# Mutating a minibinder against a DUF3263 domain-containing protein

The target is a DUF3263 domain-containing protein from Actinomycetota.

Target sequence: MSYPQDFAAAAEASGIDVRAQQILDFEREWWRYAGAKEQAVKEQFDLSPTRYYQLLNRVIDDEAALAYDPMLVKRLRRLRAARQRQRAENRLGADAR

Starting binder sequence: PPELTEEEAEAKANELLKVLDNDGVLAYAVADAVYEYKKSGKGAYEVIEENLTRETKEKIAEKVGASEEQLKSIFEAFLPKLEKIDKEIAKLLQ

Co-folded model of the target and the binder:
């Protein structure tokens, strides 16, 4: 069982924007409610999926976000990088045909 | 199929925005592809070919009522719309 973080203290220390903090807090927990993510995003942030994911990409690259929750931000960056490697490998396979 | 006119490509780019507003899986895939496009500086055709799977391209084409060959012109009309959205989004972070 992991130790609970004091996210309020981390938010103050990092200087993270409140909206960026809320996005990361949502990303930490949303997986528990798969199938409802886009509805929850609209309800909590009043954002369309297009706007939400554009915002998420900016938040992931923000140094204040990394300071706020380094394990989550590093994981989200790794997942994004992994998806890009998979797409690159698919292009190379298609070209070889 | 024939090449889309500029007006047709614009209309289908607007339809693509609506499609993505109702399909988070597609929206996430497109956001990833656009993120890599911004890093590379490549054109819309290369965004389609390098950063979207064939399955995703087929689904997009189906939902906007286009052929896969027409996606290049649709994305050329679409990417400026996303850039405008991105500038609006940047203002939300202080």

All structures and outcomes here are computed predictions, not measurements, and real binding may differ.

## Design 1: Val25Asp

Q: Val25, in the binder's helix 2, only grazes the target's Glu38. What happens if it becomes aspartate?

A: The design performs about like the start in silico, so the starting binder remains the current lead. Asp25 makes no lasting contact with the target, which suggests that this position contributes little.

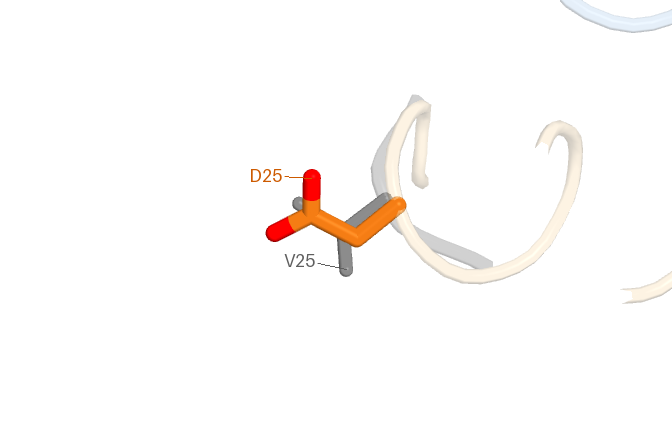
Val25Asp, with the old side chain in gray and the new one in orange; target residues, blue in other close-ups, are too distant to be drawn. Each close-up shows one of several predicted models, with close polar atoms joined by dashes; the discussion ignores those that don't recur across predictions.

## Design 2: Asp86Trp and Leu92Trp

Q: In binder helix 5, Asp86 forms a salt bridge with target Arg58, while Leu92 rests against target Arg19 and makes a backbone hydrogen bond to it. What if both become tryptophan?

A: The pair underperforms the current lead by a wide margin in silico and is dropped. No reliable binding arrangement is predicted. The lost charge pair, the added bulk or both could be responsible.

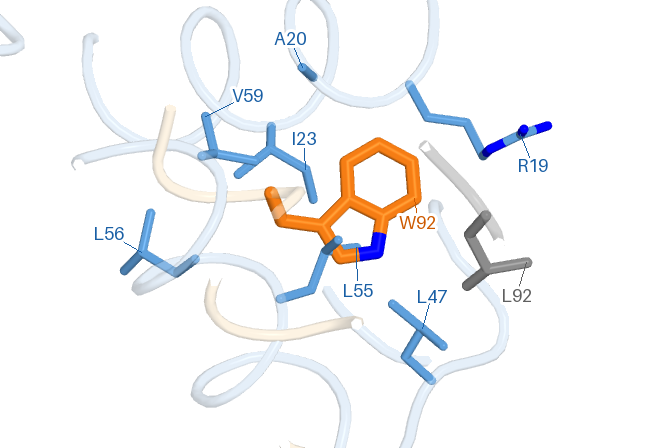
Leu92Trp on the earlier design's pose, near target residues including Arg19, Ala20, Leu55 and Val59.

## Design 3: Asp32Ala

Q: Asp32, in binder helix 2, forms salt bridges with the target's Arg83 and Arg87. How does alanine fare here?

A: In silico, it badly underperforms the current lead, which stays. The binder can no longer be placed with confidence. Alanine has no carboxylate to offer the arginines, so charge pairing here probably helps anchor the complex.

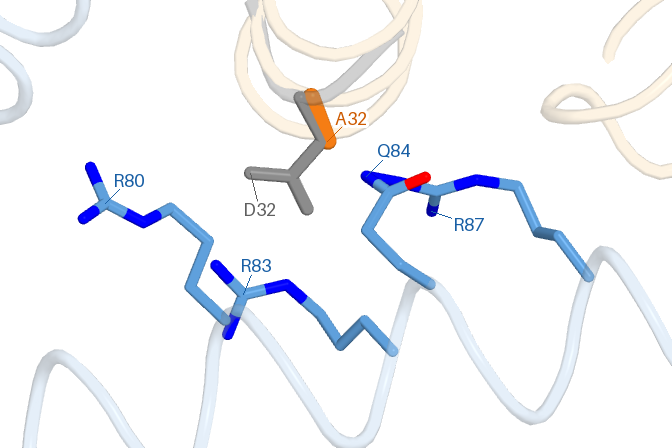
Asp32Ala on the earlier design's pose, with target Arg80, Arg83, Gln84 and Arg87.

## Design 4: Asp32His

Q: What if the binder's Asp32, the partner of target Arg83 and Arg87, becomes histidine instead?

A: This design also greatly underperforms in silico and is set aside. Its placement on the target is again uncertain. Histidine can form hydrogen bonds but is larger and carries no negative charge, so polarity alone seems unable to replace the aspartate.

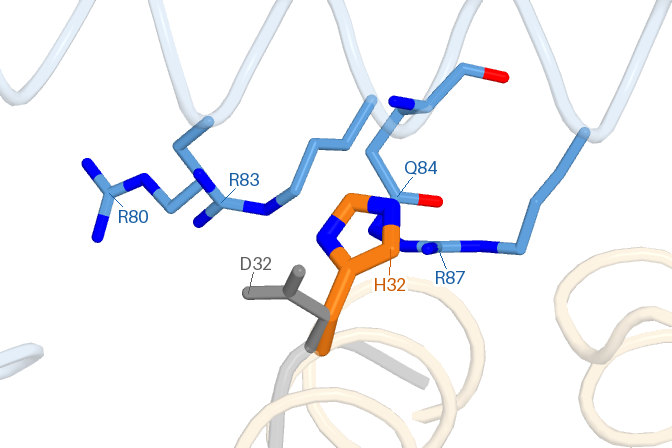
Asp32His on the earlier design's pose, with target Arg80, Arg83, Gln84 and Arg87.

## Design 5: Glu50Tyr and Leu92Glu

Q: Glu50, in binder helix 3, lies against target Arg91, and binder Leu92 against target Arg19, each with a backbone hydrogen bond to its partner. What do tyrosine at 50 and glutamate at 92 do?

A: Together they outperform the current lead in silico, and both are carried forward. Tyr50 lies against target Arg91, and Glu92 forms a salt bridge with target Arg19. Meanwhile, binder Leu93 loses touch with target Ala20 and Val59, and binder Gln94 loses its backbone hydrogen bond to target Asp17. An aromatic ring can suit arginine's flat guanidinium group, and a carboxylate suits its charge, but this design cannot tell us which mutation matters.

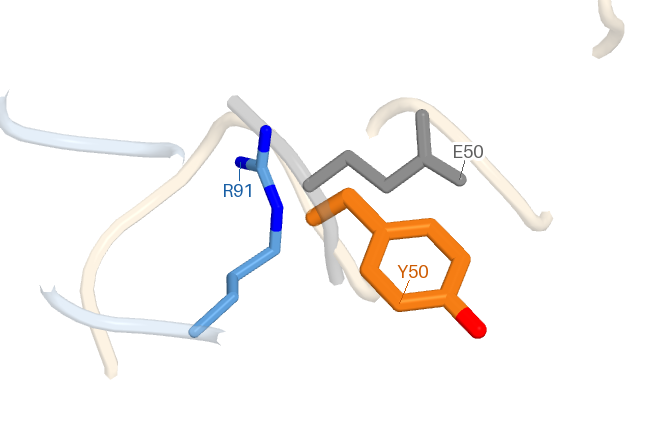
Glu50Tyr beside the target's Arg91.

## Design 6: Tyr28Glu and Asp86Glu

Q: Tyr28, in binder helix 2, nestles against target Tyr53 and Arg83 and hydrogen-bonds to the latter. Binder Asp86 pairs with target Arg58. What follows when both become glutamate?

A: The result strongly underperforms the current lead in silico, and neither mutation is kept. There is no dependable structure to inspect. Position 86 keeps its charge while position 28 loses its ring, making Tyr28Glu the likelier cause, although the longer acid at 86 could also contribute.

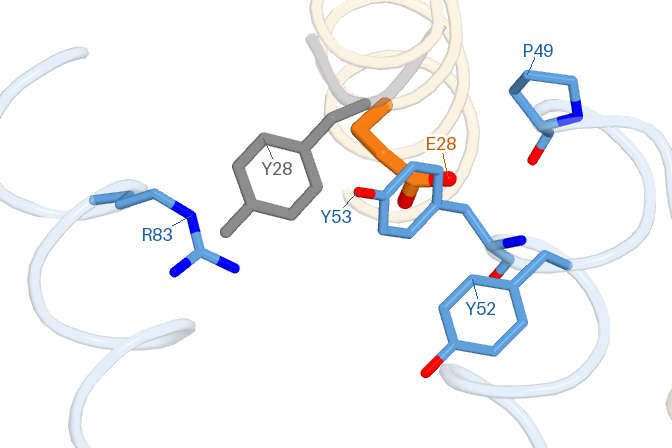
Tyr28Glu on the earlier design's pose, with target Pro49, Tyr52, Tyr53 and Arg83.

## Design 7: Tyr28Glu and Tyr50Leu

Q: Binder Tyr28 contacts target Tyr53 and Arg83, and binder Tyr50 contacts target Arg91. How does the design respond to glutamate at 28 with leucine at 50?

A: It underperforms severely in silico, leaving the current lead in place. The binder shifts on the target: Glu28 now meets target Met71, and Leu50 has no stable partner. Both designs containing Tyr28Glu do poorly, which suggests that the ring helps seat the binder, though neither tests that mutation alone.

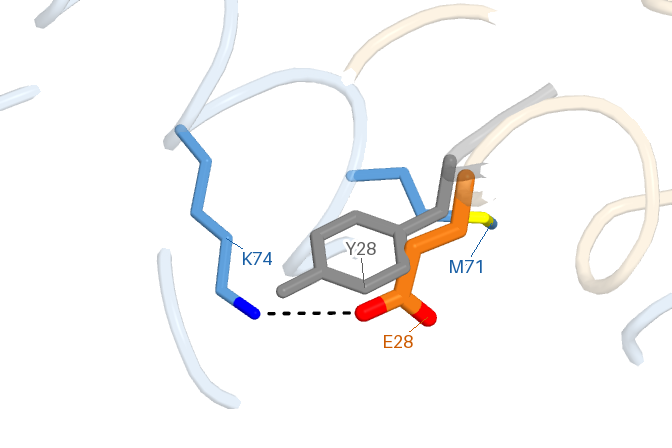
Tyr28Glu with the old binder overlaid on the new pose, beside target Met71 and Lys74.

## Design 8: Val34Phe

Q: Val34, in binder helix 2, has no consistent contact with the target. What does phenylalanine do in its place?

A: Val34Phe outperforms in silico, and this design becomes the current lead. Phe34 settles against target Gln54, which binder Ile85 now touches too, while binder Ala90 loses its close contact with target Arg58. The larger side chain probably spans a gap that valine cannot, burying more surface around Gln54.

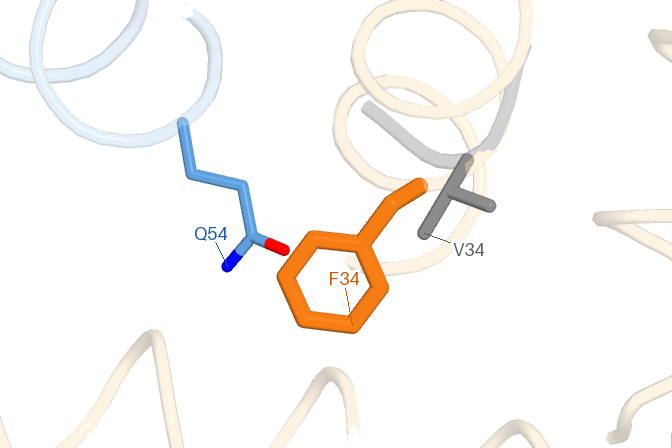
Val34Phe beside the target's Gln54.

## Design 9: Ala31Ile and Ala90Tyr

Q: Ala31, in binder helix 2, sits against target Tyr53, and Ala90, in helix 5, just brushes target Arg58. What if they grow to isoleucine and tyrosine, respectively?

A: The combination underperforms the current lead in silico and is discarded. Ile31 touches target Thr50, Tyr53 and Gln54, and Tyr90 leans on target Arg58, but binder Tyr35 no longer packs against target Asp61. The added bulk may disturb the fit of helix 2, though either mutation could be the cause. Extra contact does not guarantee a better design.

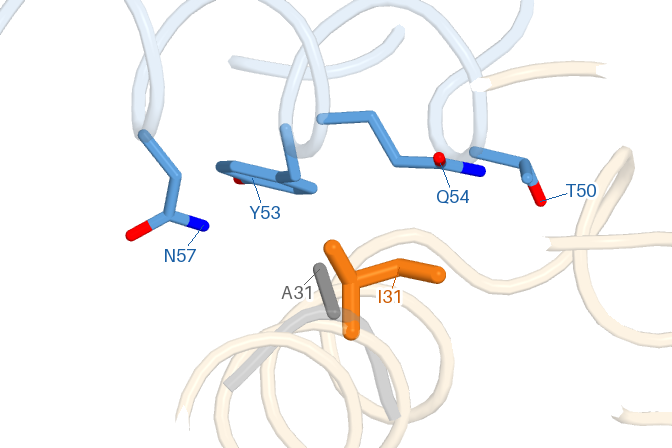
Ala31Ile among the target's Thr50, Tyr53, Gln54 and Asn57.

## Design 10: Lys38Leu

Q: Lys38, in binder helix 2, holds its positive charge near that of target Arg58. What is the effect of a neutral leucine?

A: The design is roughly level with the current lead in silico and is not adopted. Leu38 finds no regular partner, and binder Asp32 gains a hydrogen bond to target Asn57. Any repulsion from the lysine seems to cost little, perhaps because its side chain is flexible.

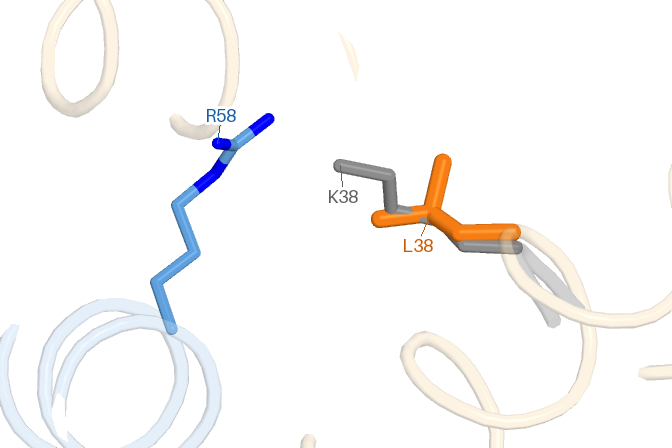
Lys38Leu near the target's Arg58.

## Design 11: Leu93Ile

Q: Leu93, at the end of binder helix 5, rests on target Leu55 and Arg58. How does its isomer isoleucine compare?

A: The two are about even in silico, so Leu93 stays. Ile93 touches the same target residues, and the hydrogen bond from binder Asp32 to target Asn57 appears again. This patch apparently accepts either branching pattern.

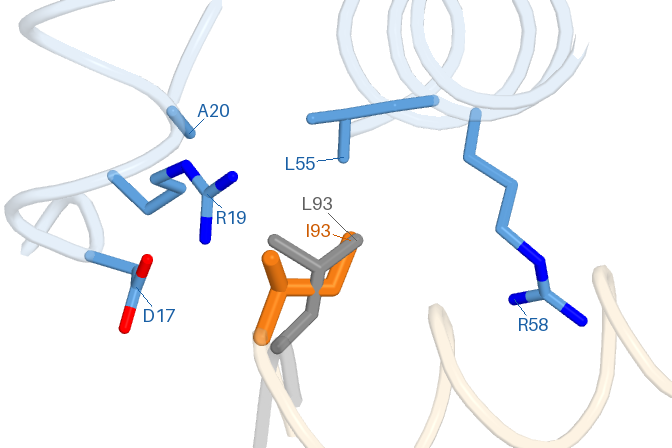
Leu93Ile with the target's Asp17, Arg19, Ala20, Leu55 and Arg58.

## Design 12: Phe34Leu and Tyr50Phe

Q: Binder Phe34 lies against target Gln54, while binder Tyr50 meets target Arg91 through packing and a backbone hydrogen bond. What happens with leucine at 34 and phenylalanine at 50?

A: In silico the design underperforms, and the current lead stands. Both new side chains keep their partners, but the backbone hydrogen bond at 50 disappears. Binder Ala31 gains contact with target Gln54, and binder Asp32 bonds to target Asn57. Leucine may fill the space less well than a ring, or the change at 50 may matter; the effects cannot be separated.

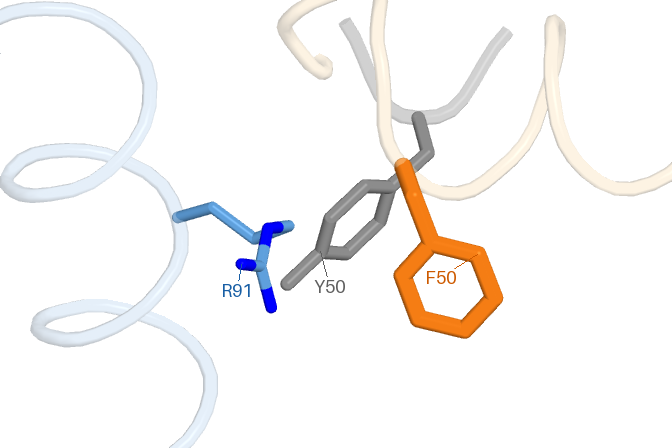
Tyr50Phe beside the target's Arg91.

## Design 13: Glu92Leu

Q: Binder Glu92 forms a salt bridge with target Arg19. What if it returns to the original leucine?

A: Little changes in silico, and the current lead keeps Glu92. Leu92 only skims target Asp17 and Arg19. Binder Leu93 regains target Ala20 and Val59, binder Ile89 loses target Gln54, and binder Asp32 bonds to target Asn57. The salt bridge looks dispensable, possibly because the recovered packing offsets it. This hints that Glu50Tyr mattered more in Design 5, although the binder has since acquired Phe34.

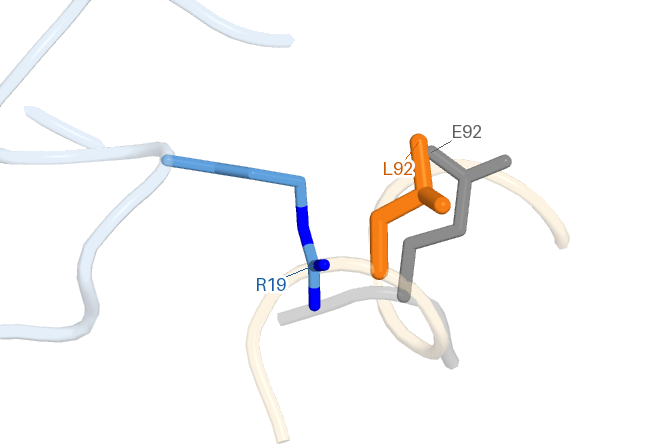
Glu92Leu beside the target's Arg19.

## Design 14: Asn51Glu

Q: Asn51, in binder helix 3, hydrogen-bonds to target Gln84 and has a backbone hydrogen bond with target Arg87. How does glutamate do here?

A: It roughly matches the current lead in silico and is not carried forward. Glu51 keeps the backbone bond and adds a salt bridge to target Arg87, but gives up the bond to Gln84. One polar interaction probably just substitutes for another.

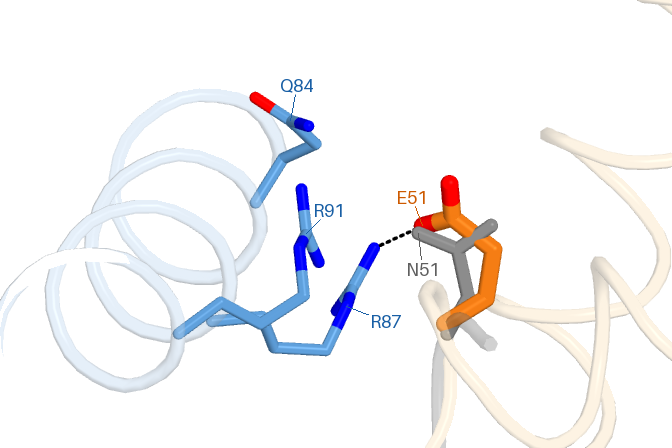
Asn51Glu with the target's Gln84, Arg87 and Arg91.

## Design 15: Asp21Glu

Q: In the current lead, Asp21 of helix 1 makes only glancing contact with target Ser48 and Pro49. What does a longer acid do?

A: Performance in silico is essentially unchanged, so Asp21 remains. Glu21 touches the same residues just as lightly, so the extra reach seems to add little. Elsewhere, binder Lys38 is no longer close to target Arg58, and binder Asp32 bonds to target Asn57.

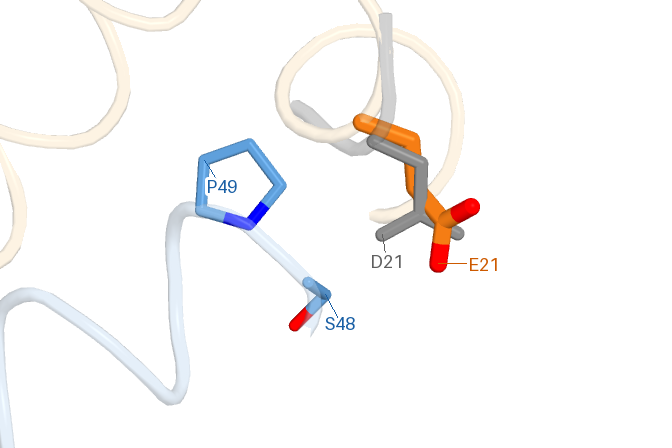
Asp21Glu near the target's Ser48 and Pro49.

## Design 16: Tyr50Lys and Lys81Ile

Q: Binder Tyr50 lies against target Arg91 and makes a backbone hydrogen bond to it, while Lys81, in binder helix 5, has no persistent target contact. What about lysine at 50 and isoleucine at 81?

A: The pair is on a par with the current lead in silico, and neither mutation is retained. Lys50 preserves the packing and backbone bond despite sharing Arg91's charge, and Ile81 stays off the interface. Binder Leu17 reaches target Thr50, binder Asp32 bonds to target Asn57, and binder Lys38 parts from target Arg58. A ring may therefore be optional at position 50, unless these other changes compensate.

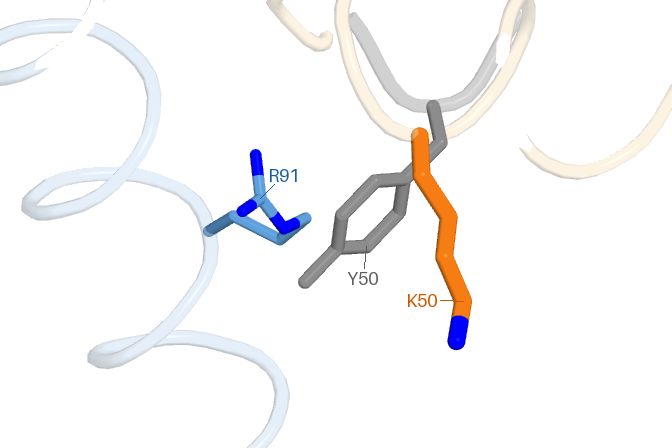
Tyr50Lys beside the target's Arg91.

## Design 17: Glu88Asp

Q: Glu88, in binder helix 5, forms a salt bridge with target Arg51. What happens when it is shortened to aspartate?

A: The outcome in silico is about the same, and Glu88 is kept. Asp88 hardly reaches target Arg51, but binder Glu92 now forms a salt bridge with that arginine, plausibly covering the loss. Binder Asp32 again bonds to target Asn57.

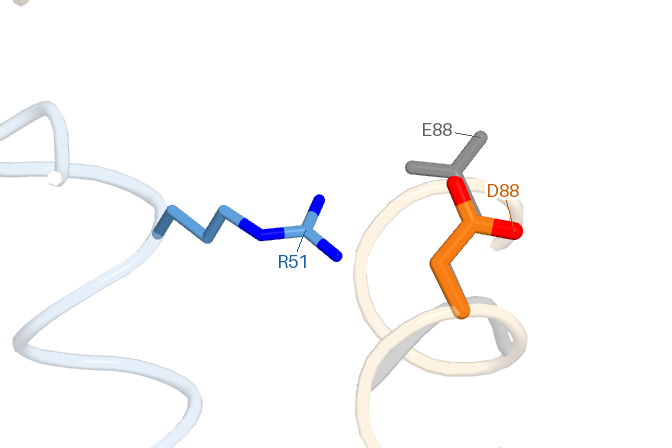
Glu88Asp near the target's Arg51.

## Design 18: Val25Thr

Q: Binder Val25 lightly brushes target Glu38. How does threonine, similar in shape but polar, compare?

A: It makes no clear difference in silico, and the current lead holds. Like aspartate before it, Thr25 has no sustained target contact. The bond from binder Asp32 to target Asn57 appears once more, but gaining it has never coincided with an improvement.

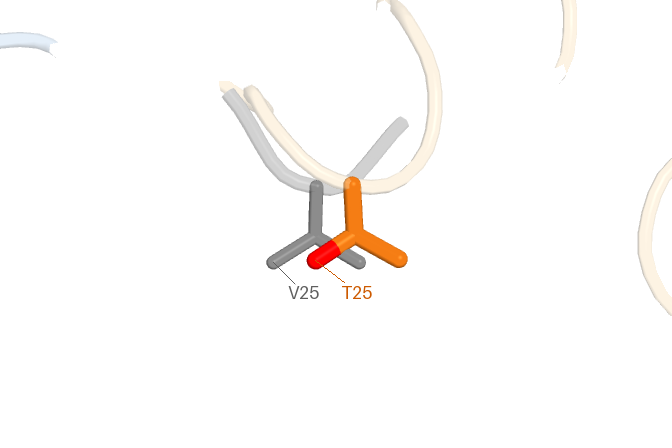
Val25Thr, with no target residue near enough to be drawn.

## The final binder

The best design overall is Design 8, which carries Val34Phe, Glu50Tyr and Leu92Glu. It far outperforms the starting binder in silico, and its interface is predicted with confidence.

Final binder sequence: PPELTEEEAEAKANELLKVLDNDGVLAYAVADAFYEYKKSGKGAYEVIEYNLTRETKEKIAEKVGASEEQLKSIFEAFLPKLEKIDKEIAKELQ

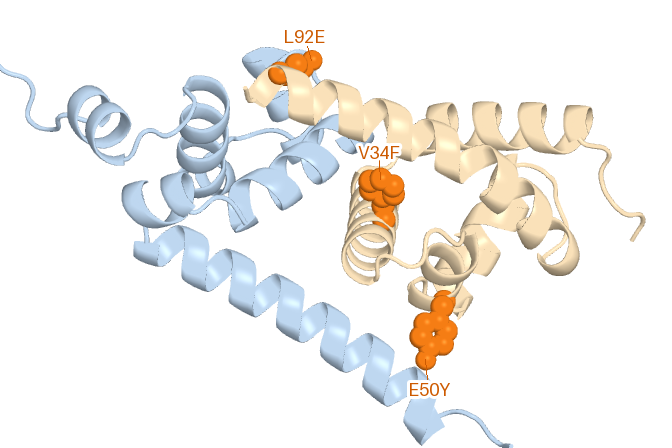
The final complex, with the target in pale blue, the binder in pale orange and the side chains that differ from the start as orange spheres.

## What this target wants from a binder

The predictions favor a binder that meets this arginine-rich helical surface with well-placed acids and aromatic rings. Binder helix 2 appears central. The clearest requirement is Asp32, paired with target Arg83. Around it, binder Tyr28 engages target Tyr53 and Arg83, binder Phe34 covers target Gln54, and the small binder Ala31 fits against target Tyr53. Binder Tyr35 hydrogen-bonds to target Asp61 and Arg80, though no mutation tests it.

In binder helix 3, the predictions favor a residue at 50 that lies along target Arg91, with tyrosine a good choice and lysine apparently tolerated. Binder helix 5 supplies hydrophobic Ile85, Ile89 and Leu93 for the surface formed by target Arg51, Gln54, Leu55 and Arg58. Its acids Asp86, Glu88 and Glu92 pair with target Arg58, Arg51 and Arg19, respectively. Positions 88 and 92 tolerate some change, while Asp86 is safest left alone, since both double mutants that alter it fare very poorly.

The predictions argue against removing the charge at binder position 32 and, less directly, against glutamate at 28. They also disfavor tryptophans at both 86 and 92, enlarging 31 and 90 together, and combining Phe34Leu with Tyr50Phe. The mutations tried at peripheral binder positions 21, 25 and 38 bring no predicted benefit.